# Side-chain requirements of a minibinder against the BRN1 RNA recognition motif

The target is an RNA recognition motif (RRM) domain of the RNA-binding protein BRN1 from Arabidopsis thaliana. The binding site covers the face of its β-sheet and the adjoining loops.

Target sequence: VKLFVGQIPKHMSESQLLTLFQEFAVVDEVNIIKDKITRASRGCCFLLCPSREEADKLVNACHNKKTLPGANSLLQVKYADG

Starting sequence of the 80-residue minibinder: SNNEDLKGLSPRERRRVIVRRIRRAIREMILYGAVPQARMLRNILDSMDDEDVREALNFANSLVEDAIREAEAARAAKQQ

The predicted pose of the binder on its target:
Amino acid sequence: VKLFVGQIPKHMSESQLLTLFQEFAVVDEVNIIKDKITRASRGCCFLLCPSREEADKLVNACHNKKTLPGANSLLQVKYADG
Amino acid sequence: SNNEDLKGLSPRERRRVIVRRIRRAIREMILYGAVPQARMLRNILDSMDDEDVREALNFANSLVEDAIREAEAARAAKQQ
């Protein structure tokens, strides 16, 4: 189950984000959306969860609930798949 | 789903349709007051490959639903 996440701080690495989100649920993988030329973070990422139950935990704990250090807007966490 | 409506299109045509739908969602977010969300999504469009763009459409539609729901709740509260 894949989630789309926006409003992440651009300075955080995939491993830092993985550690952060793993406080709330089981997360297998984090993939930051990066600029094709500069490779800089664009402030969004995908999360891969092993089940819908784990993904629901992340959405409920994080969507419109938190602003991560270095970001100015509430974290957006939604399902990427329909 | 929206993904099944895109079958039979070339990858370039599919991307073009999906990006157009995301841009519509961005305009709707602005209309309903979700400006930070709209700006976020607009800023990443040119960085996403075809797979990412398809998945971002579902995200965009979900944010539009949130924006509409928030605007309607605010309107209902004012009428009390």
């Amino acid at each position: 189950v894949k989630l789309f996440v926006g409003q992440i701080p651009k300075h955080m690495s995939e491993s830092q984000l993985l550690t952060l989100f793993q406080e709330f649920a089981v997360v297998d993988e984090v993939n930051i959306i990066k600029d094709k030329i500069t490779r800089a973070s664009r402030g969004c990422c995908f999360l891969l969860c092993p089940s819908r139950e784990e993904a629901d935990k992340l959405v409920n704990a994080c969507h419109n609930k938190k602003t991560l250090p270095g970001a100015n807007s509430l974290l957006q966490v939604k399902y990427a798949d329909g | 789903s929206n993904n099944e409506d895109l079958k039979g299109l070339s990858p370039r045509e599919r991307r073009r349709v999906i990006v157009r739908r995301i841009r519509r969602a961005i305009r709707e977010m602005i209309l309903y007051g979700a400006v930070p969300q709209a700006r976020m999504l607009r800023n990443i469009l040119d960085s996403m490959d075809d797979e990412d763009v398809r998945e971002a459409l579902n995200f965009a539609n979900s944010l539009v639903e949130d924006a509409i729901r928030e605007a309607e709740a605010a309107r209902a509260a004012k009428q009390q």

On the target, the strands present the aromatic rings of F4 and F46 together with K2, C44, Q76 and K78, while the loops contribute Q7, I33, R42, H63 and A80. The binder meets this surface mainly through its third and fourth helices. All structures and binding outcomes described here are computational predictions, not experimental measurements. Each step is compared with the parent sequence, meaning the best design up to that point.

## 1. D52E/S62A

Two mutations are made in helix 4, where D52 rests against target F46 and S62 contacts and hydrogen-bonds to target K78. The predicted outcome for binding is an improvement, and both are carried forward. E52 still meets F46, and A62 stays against K78 without the hydrogen bond. Glutamate and alanine both favor helices more than the residues they replace, which may explain the gain, although neither mutation can be credited separately.

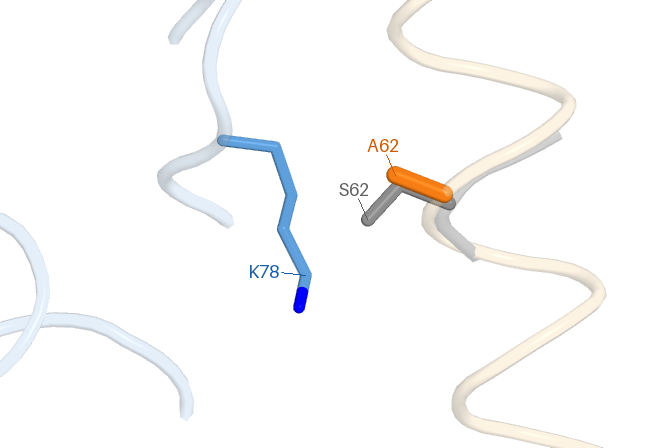
S62A beside target K78, with the old side chain in gray, the new one in orange and the target in blue. Throughout, dashed lines are the polar contacts of just the one model drawn; a bond that most other predictions lack is treated as absent in the text.

## 2. M40H

M40, in helix 3, lies against target G6, Q7, C44 and Q76. In the M40H variant, predicted recognition of the target is far poorer than in the parent sequence. No reliable binding arrangement emerges. A rigid, polar imidazole probably cannot follow this surface as flexible, nonpolar methionine does.

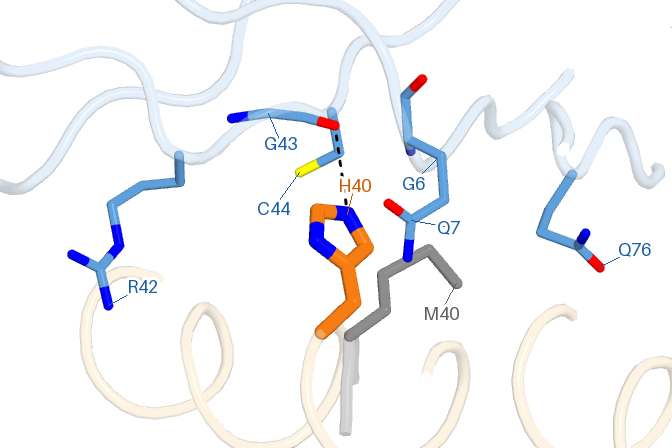
M40H with target G6, Q7, C44 and Q76.

## 3. D66E

D66, in helix 4, hydrogen-bonds to target H63 and forms a salt bridge with target K78. D66E is evaluated for its effect on binding, and the computed call is neutral, so aspartate stays. Glutamate preserves both interactions and adds packing against both partners, suggesting that a carboxylate serves at either length.

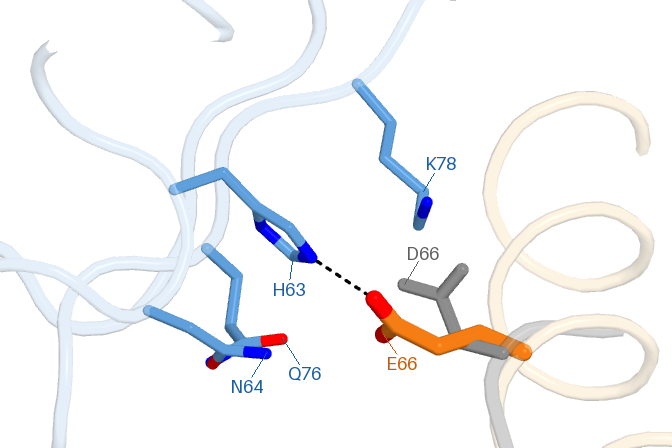
D66E with target H63, N64, Q76 and K78.

## 4. N58W

N58, in helix 4, touches target A80. Under N58W, the predicted affinity of the binder moves downward. Tryptophan spreads across target Y79, A80, D81 and G82, but binder M48 and A56 lose contact with target F4. The bulky ring may gain its peripheral contacts by shifting the binder away from the sheet.

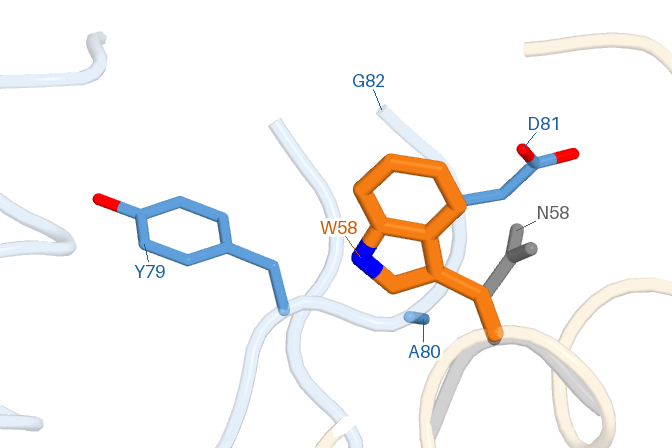
N58W with target Y79, A80, D81 and G82.

## 5. R15E

R15, in helix 2, sits near the like charge of target K36. Binding is evaluated for R15E, which is predicted to hurt it severely. The binder can no longer be placed with confidence, although reversing the charge should relieve a repulsion. The target contacts do not explain this result.

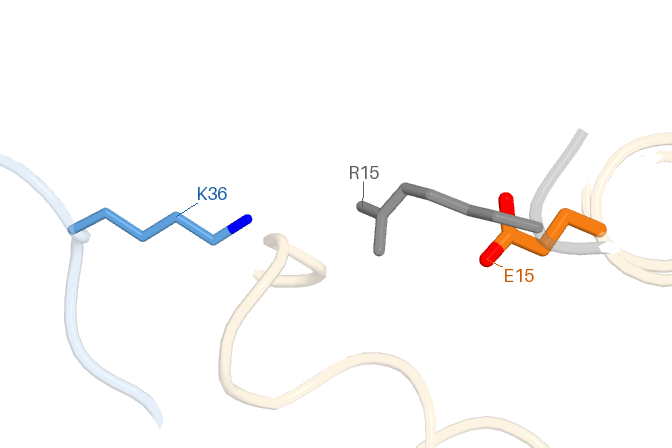
R15E near target K36, with the variant superimposed on the parent pose.

## 6. N58H/D66G

The binder is changed at N58, which touches target A80, and at D66, the partner of target H63 and K78. The expected outcome for binding is a decline. H58 contacts target A80 and D81, G66 has no persistent partner, and binder M48 and A56 leave target F4. Losing the salt bridge and placing glycine in a helix are plausible costs, but the histidine may also contribute.

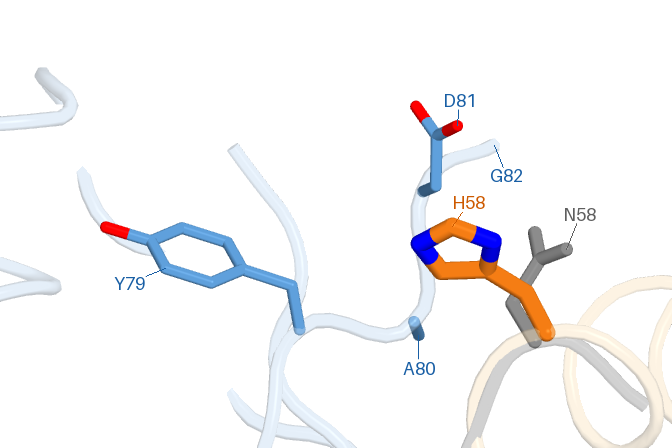
N58H with target Y79, A80, D81 and G82.

## 7. D66N

D66N replaces the carboxylate that engages target H63 and K78 with a neutral amide. Modelled recognition is much poorer than in the parent sequence, and no well-defined complex results. Since glutamate is tolerated, the negative charge appears important. Charge alone, however, does not explain why this variant fares worse than the glycine-containing double mutant.

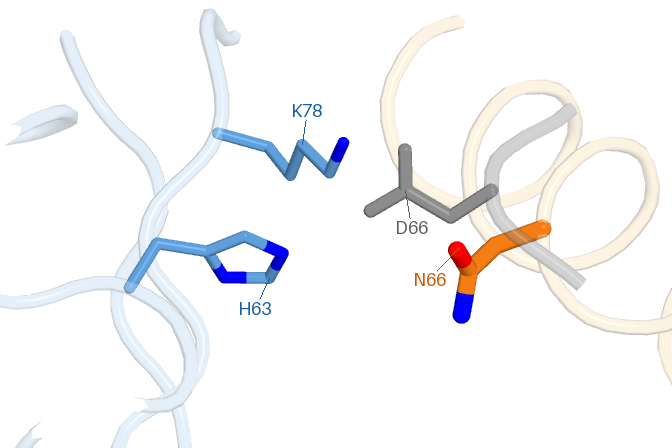
D66N with target H63 and K78.

## 8. Q37S

Q37, in helix 3, leans on target Q76. When Q37S is evaluated for binding, the prediction is strongly unfavorable. The bound arrangement becomes uncertain, possibly because serine is too short to reach Q76 and supports the helix less well.

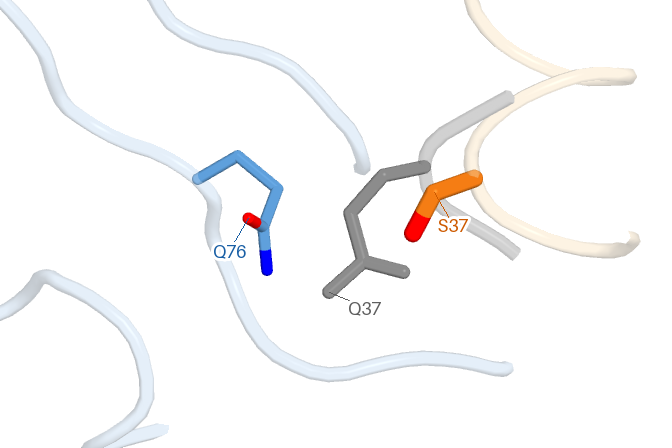
Q37S near target Q76, with the variant overlaid on the parent pose.

## 9. I44R

I44, in helix 3, nestles against target F4, R42 and C44. Under I44R, computed affinity falls steeply, and the binder has no dependable placement. Arginine would bring a charge into a largely nonpolar contact, next to the target's positive R42, and either feature could be costly.

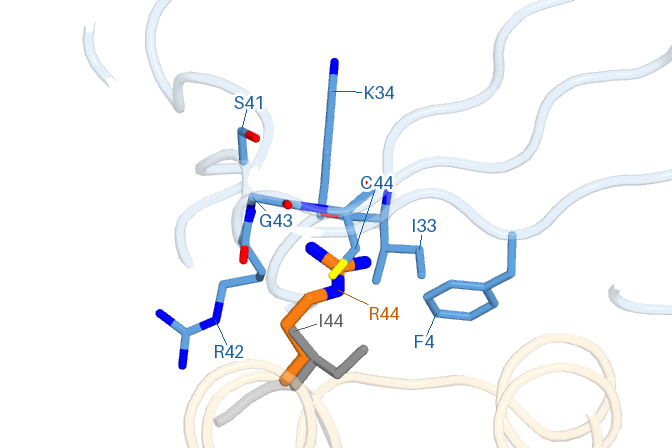
I44R with target F4, I33, R42 and C44, the variant being superimposed on the parent pose.

## 10. M48L

M48, in the loop between helices 3 and 4, contacts target F4 and I33. M48L is predicted to help binding greatly, and it joins the parent sequence. Leucine keeps the I33 contact but loses that with F4, so the contacts alone do not account for the gain. A less flexible hydrophobic side chain may be easier to fix in place.

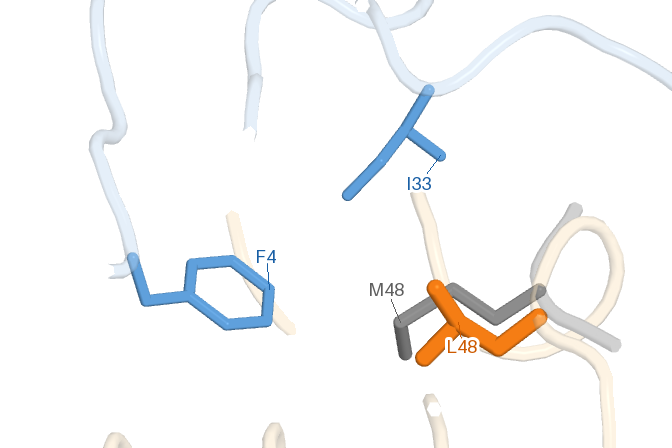
M48L with target F4 and I33.

## 11. L63E

L63E is introduced in helix 4, where leucine lies against target Q76 and K78. The predicted outcome for binding is a large decline, with no trustworthy model of the complex. Although glutamate could in principle pair with K78, this position seems to need nonpolar contact with the hydrocarbon portions of those target side chains.

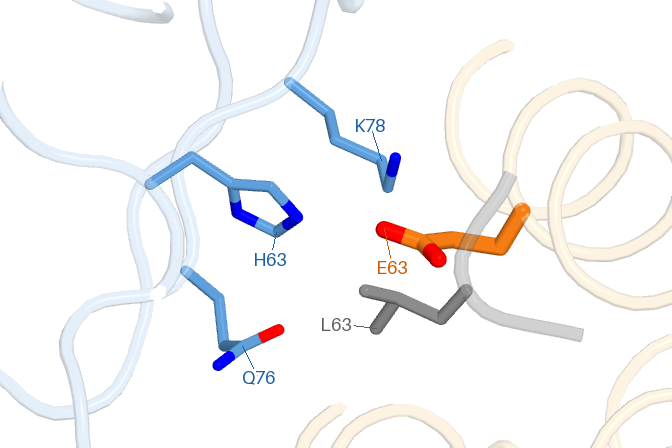
L63E with target H63, Q76 and K78.

## 12. Q37Y

Q37Y places an aromatic ring where glutamine meets target Q76. In this variant, predicted recognition is far poorer than in the parent sequence. Tyrosine contacts target Q7 and Q76 and hydrogen-bonds to the latter, while binder A56 loses target F4. Together with the serine result, this suggests a narrow preference for side-chain size and shape that extra contacts do not override.

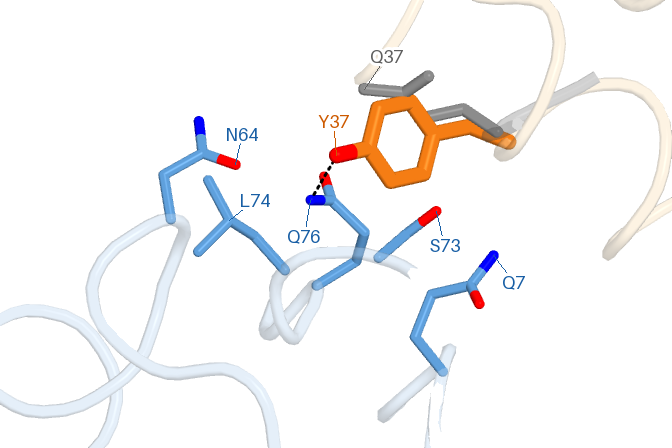
Q37Y with target Q7, N64, S73 and Q76.

## 13. P36Y

P36, in helix 3, makes a backbone hydrogen bond to target Q7. P36Y is evaluated, and the computed call on binding is strongly unfavorable. Tyrosine only grazes target Q7 and S73, and the hydrogen bond disappears. Binder A56 and L63 also lose target F4 and K78, respectively, so proline may set a backbone geometry on which the wider interface depends.

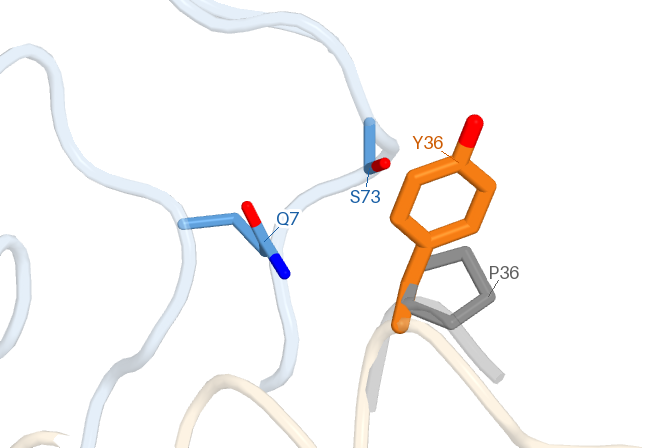
P36Y with target Q7 and S73.

## 14. Q37P/E55M

Q37 contacts target Q76, while E55, in helix 4, touches target K2, F46 and A80, forming a salt bridge with K2 despite the target's nearby D81. Under Q37P/E55M, expected affinity drops sharply, and the binding mode is unresolved. Proline may distort helix 3 and methionine cannot form the salt bridge, but their effects cannot be separated.

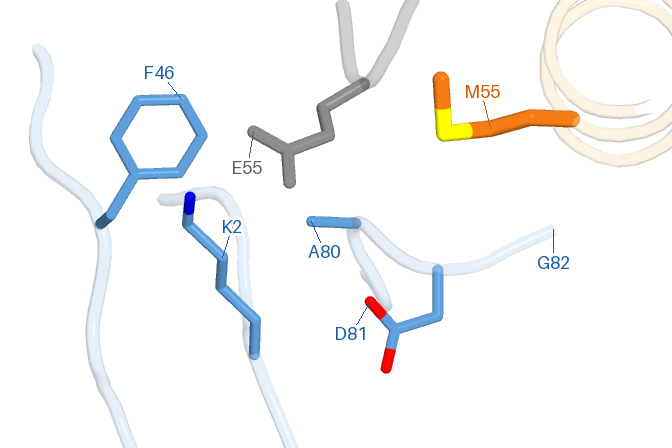
E55M with target K2, F46, A80 and D81, the variant being overlaid on the parent pose.

## 15. A56W

A56, in helix 4, packs against target F4. Binding is evaluated for A56W, which is predicted to hurt it greatly. No convincing bound arrangement is found, probably because an indole ring cannot fit where a methyl group lets the helix approach the sheet.

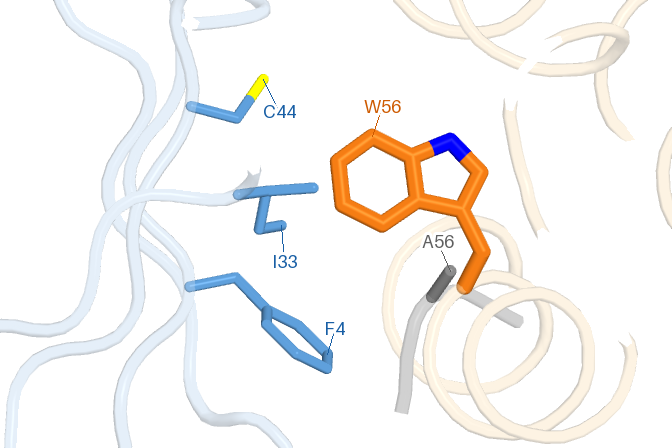
A56W with target F4, I33 and C44.

## 16. S47Q

S47Q is made in helix 3, where serine only brushes target residues I33 to K36 and R42. The predicted outcome for binding is essentially no change, and serine is retained. Glutamine contacts target D35 and R42 and hydrogen-bonds to the K36 backbone, while binder A56 loses target F4. These effects may cancel, or the loop contacts may be worth little.

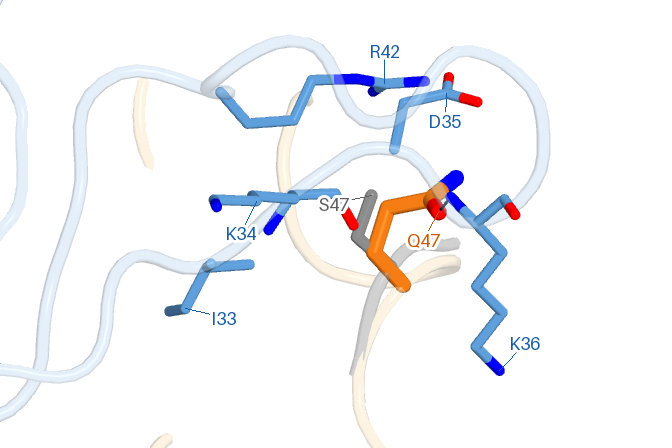
S47Q with target I33, K34, D35, K36 and R42.

## 17. R42P

The binder's own R42, in helix 3, has no lasting contact with the target. In the R42P variant, predicted recognition improves over the parent sequence, and the mutation is kept. Proline likewise has no steady partner, but binder S47 gains a hydrogen bond to the backbone of target K34, and binder M40 loses target C44. The effect is presumably indirect, perhaps a bend that reseats helix 3.

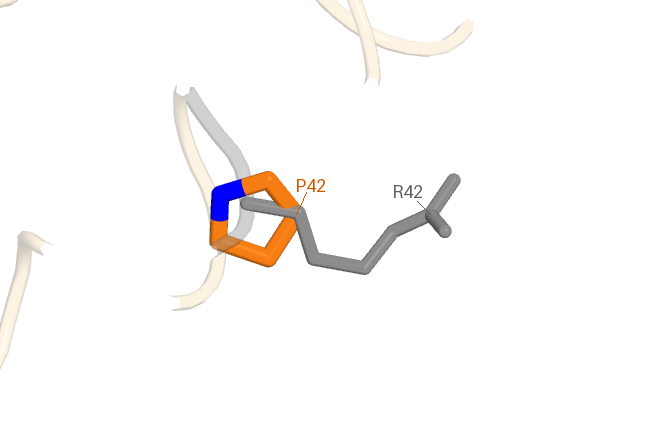
R42P in the binder, with no target residue close enough to be drawn.

## The resulting design and the preferences of the site

The best design carries R42P/M48L/D52E/S62A and is predicted to bind far better than the starting sequence, with a confidently modelled interface.

Final sequence: SNNEDLKGLSPRERRRVIVRRIRRAIREMILYGAVPQARMLPNILDSLDDEEVREALNFANALVEDAIREAEAARAAKQQ

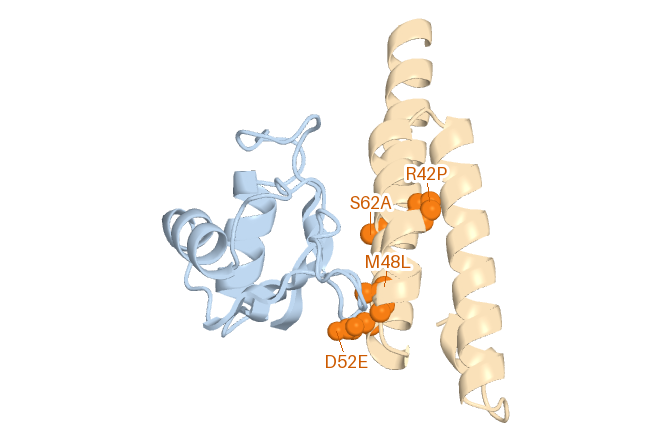
The final complex, with the target in pale blue, the binder in pale orange and side chains that differ from the start as orange spheres.

The predictions favor a nonpolar center with closely matched side chains. On the binder, this means flexible M40 against target G6, Q7 and Q76; I44, small A56 and the untested F59 around target F4; L48 against target I33 and F46; and L63 along target Q76 and K78.

Around this center, they favor binder P36 at target Q7, Q37 at target Q76, and an acidic residue at position 66 for target H63 and K78. Binder E55 pairs with target K2, although its contribution is not isolated. Binder E52 and A62 are favored as a pair, P42 appears to help indirectly, and position 47 accepts serine or glutamine.

The predictions disfavor polar or charged replacements at binder positions 40, 44 and 63, large aromatic rings at 36, 37, 56 and 58, shortening Q37, neutralizing D66 and reversing the charge of R15. Overall, they favor a close fit to the sheet over additional contacts at its edges.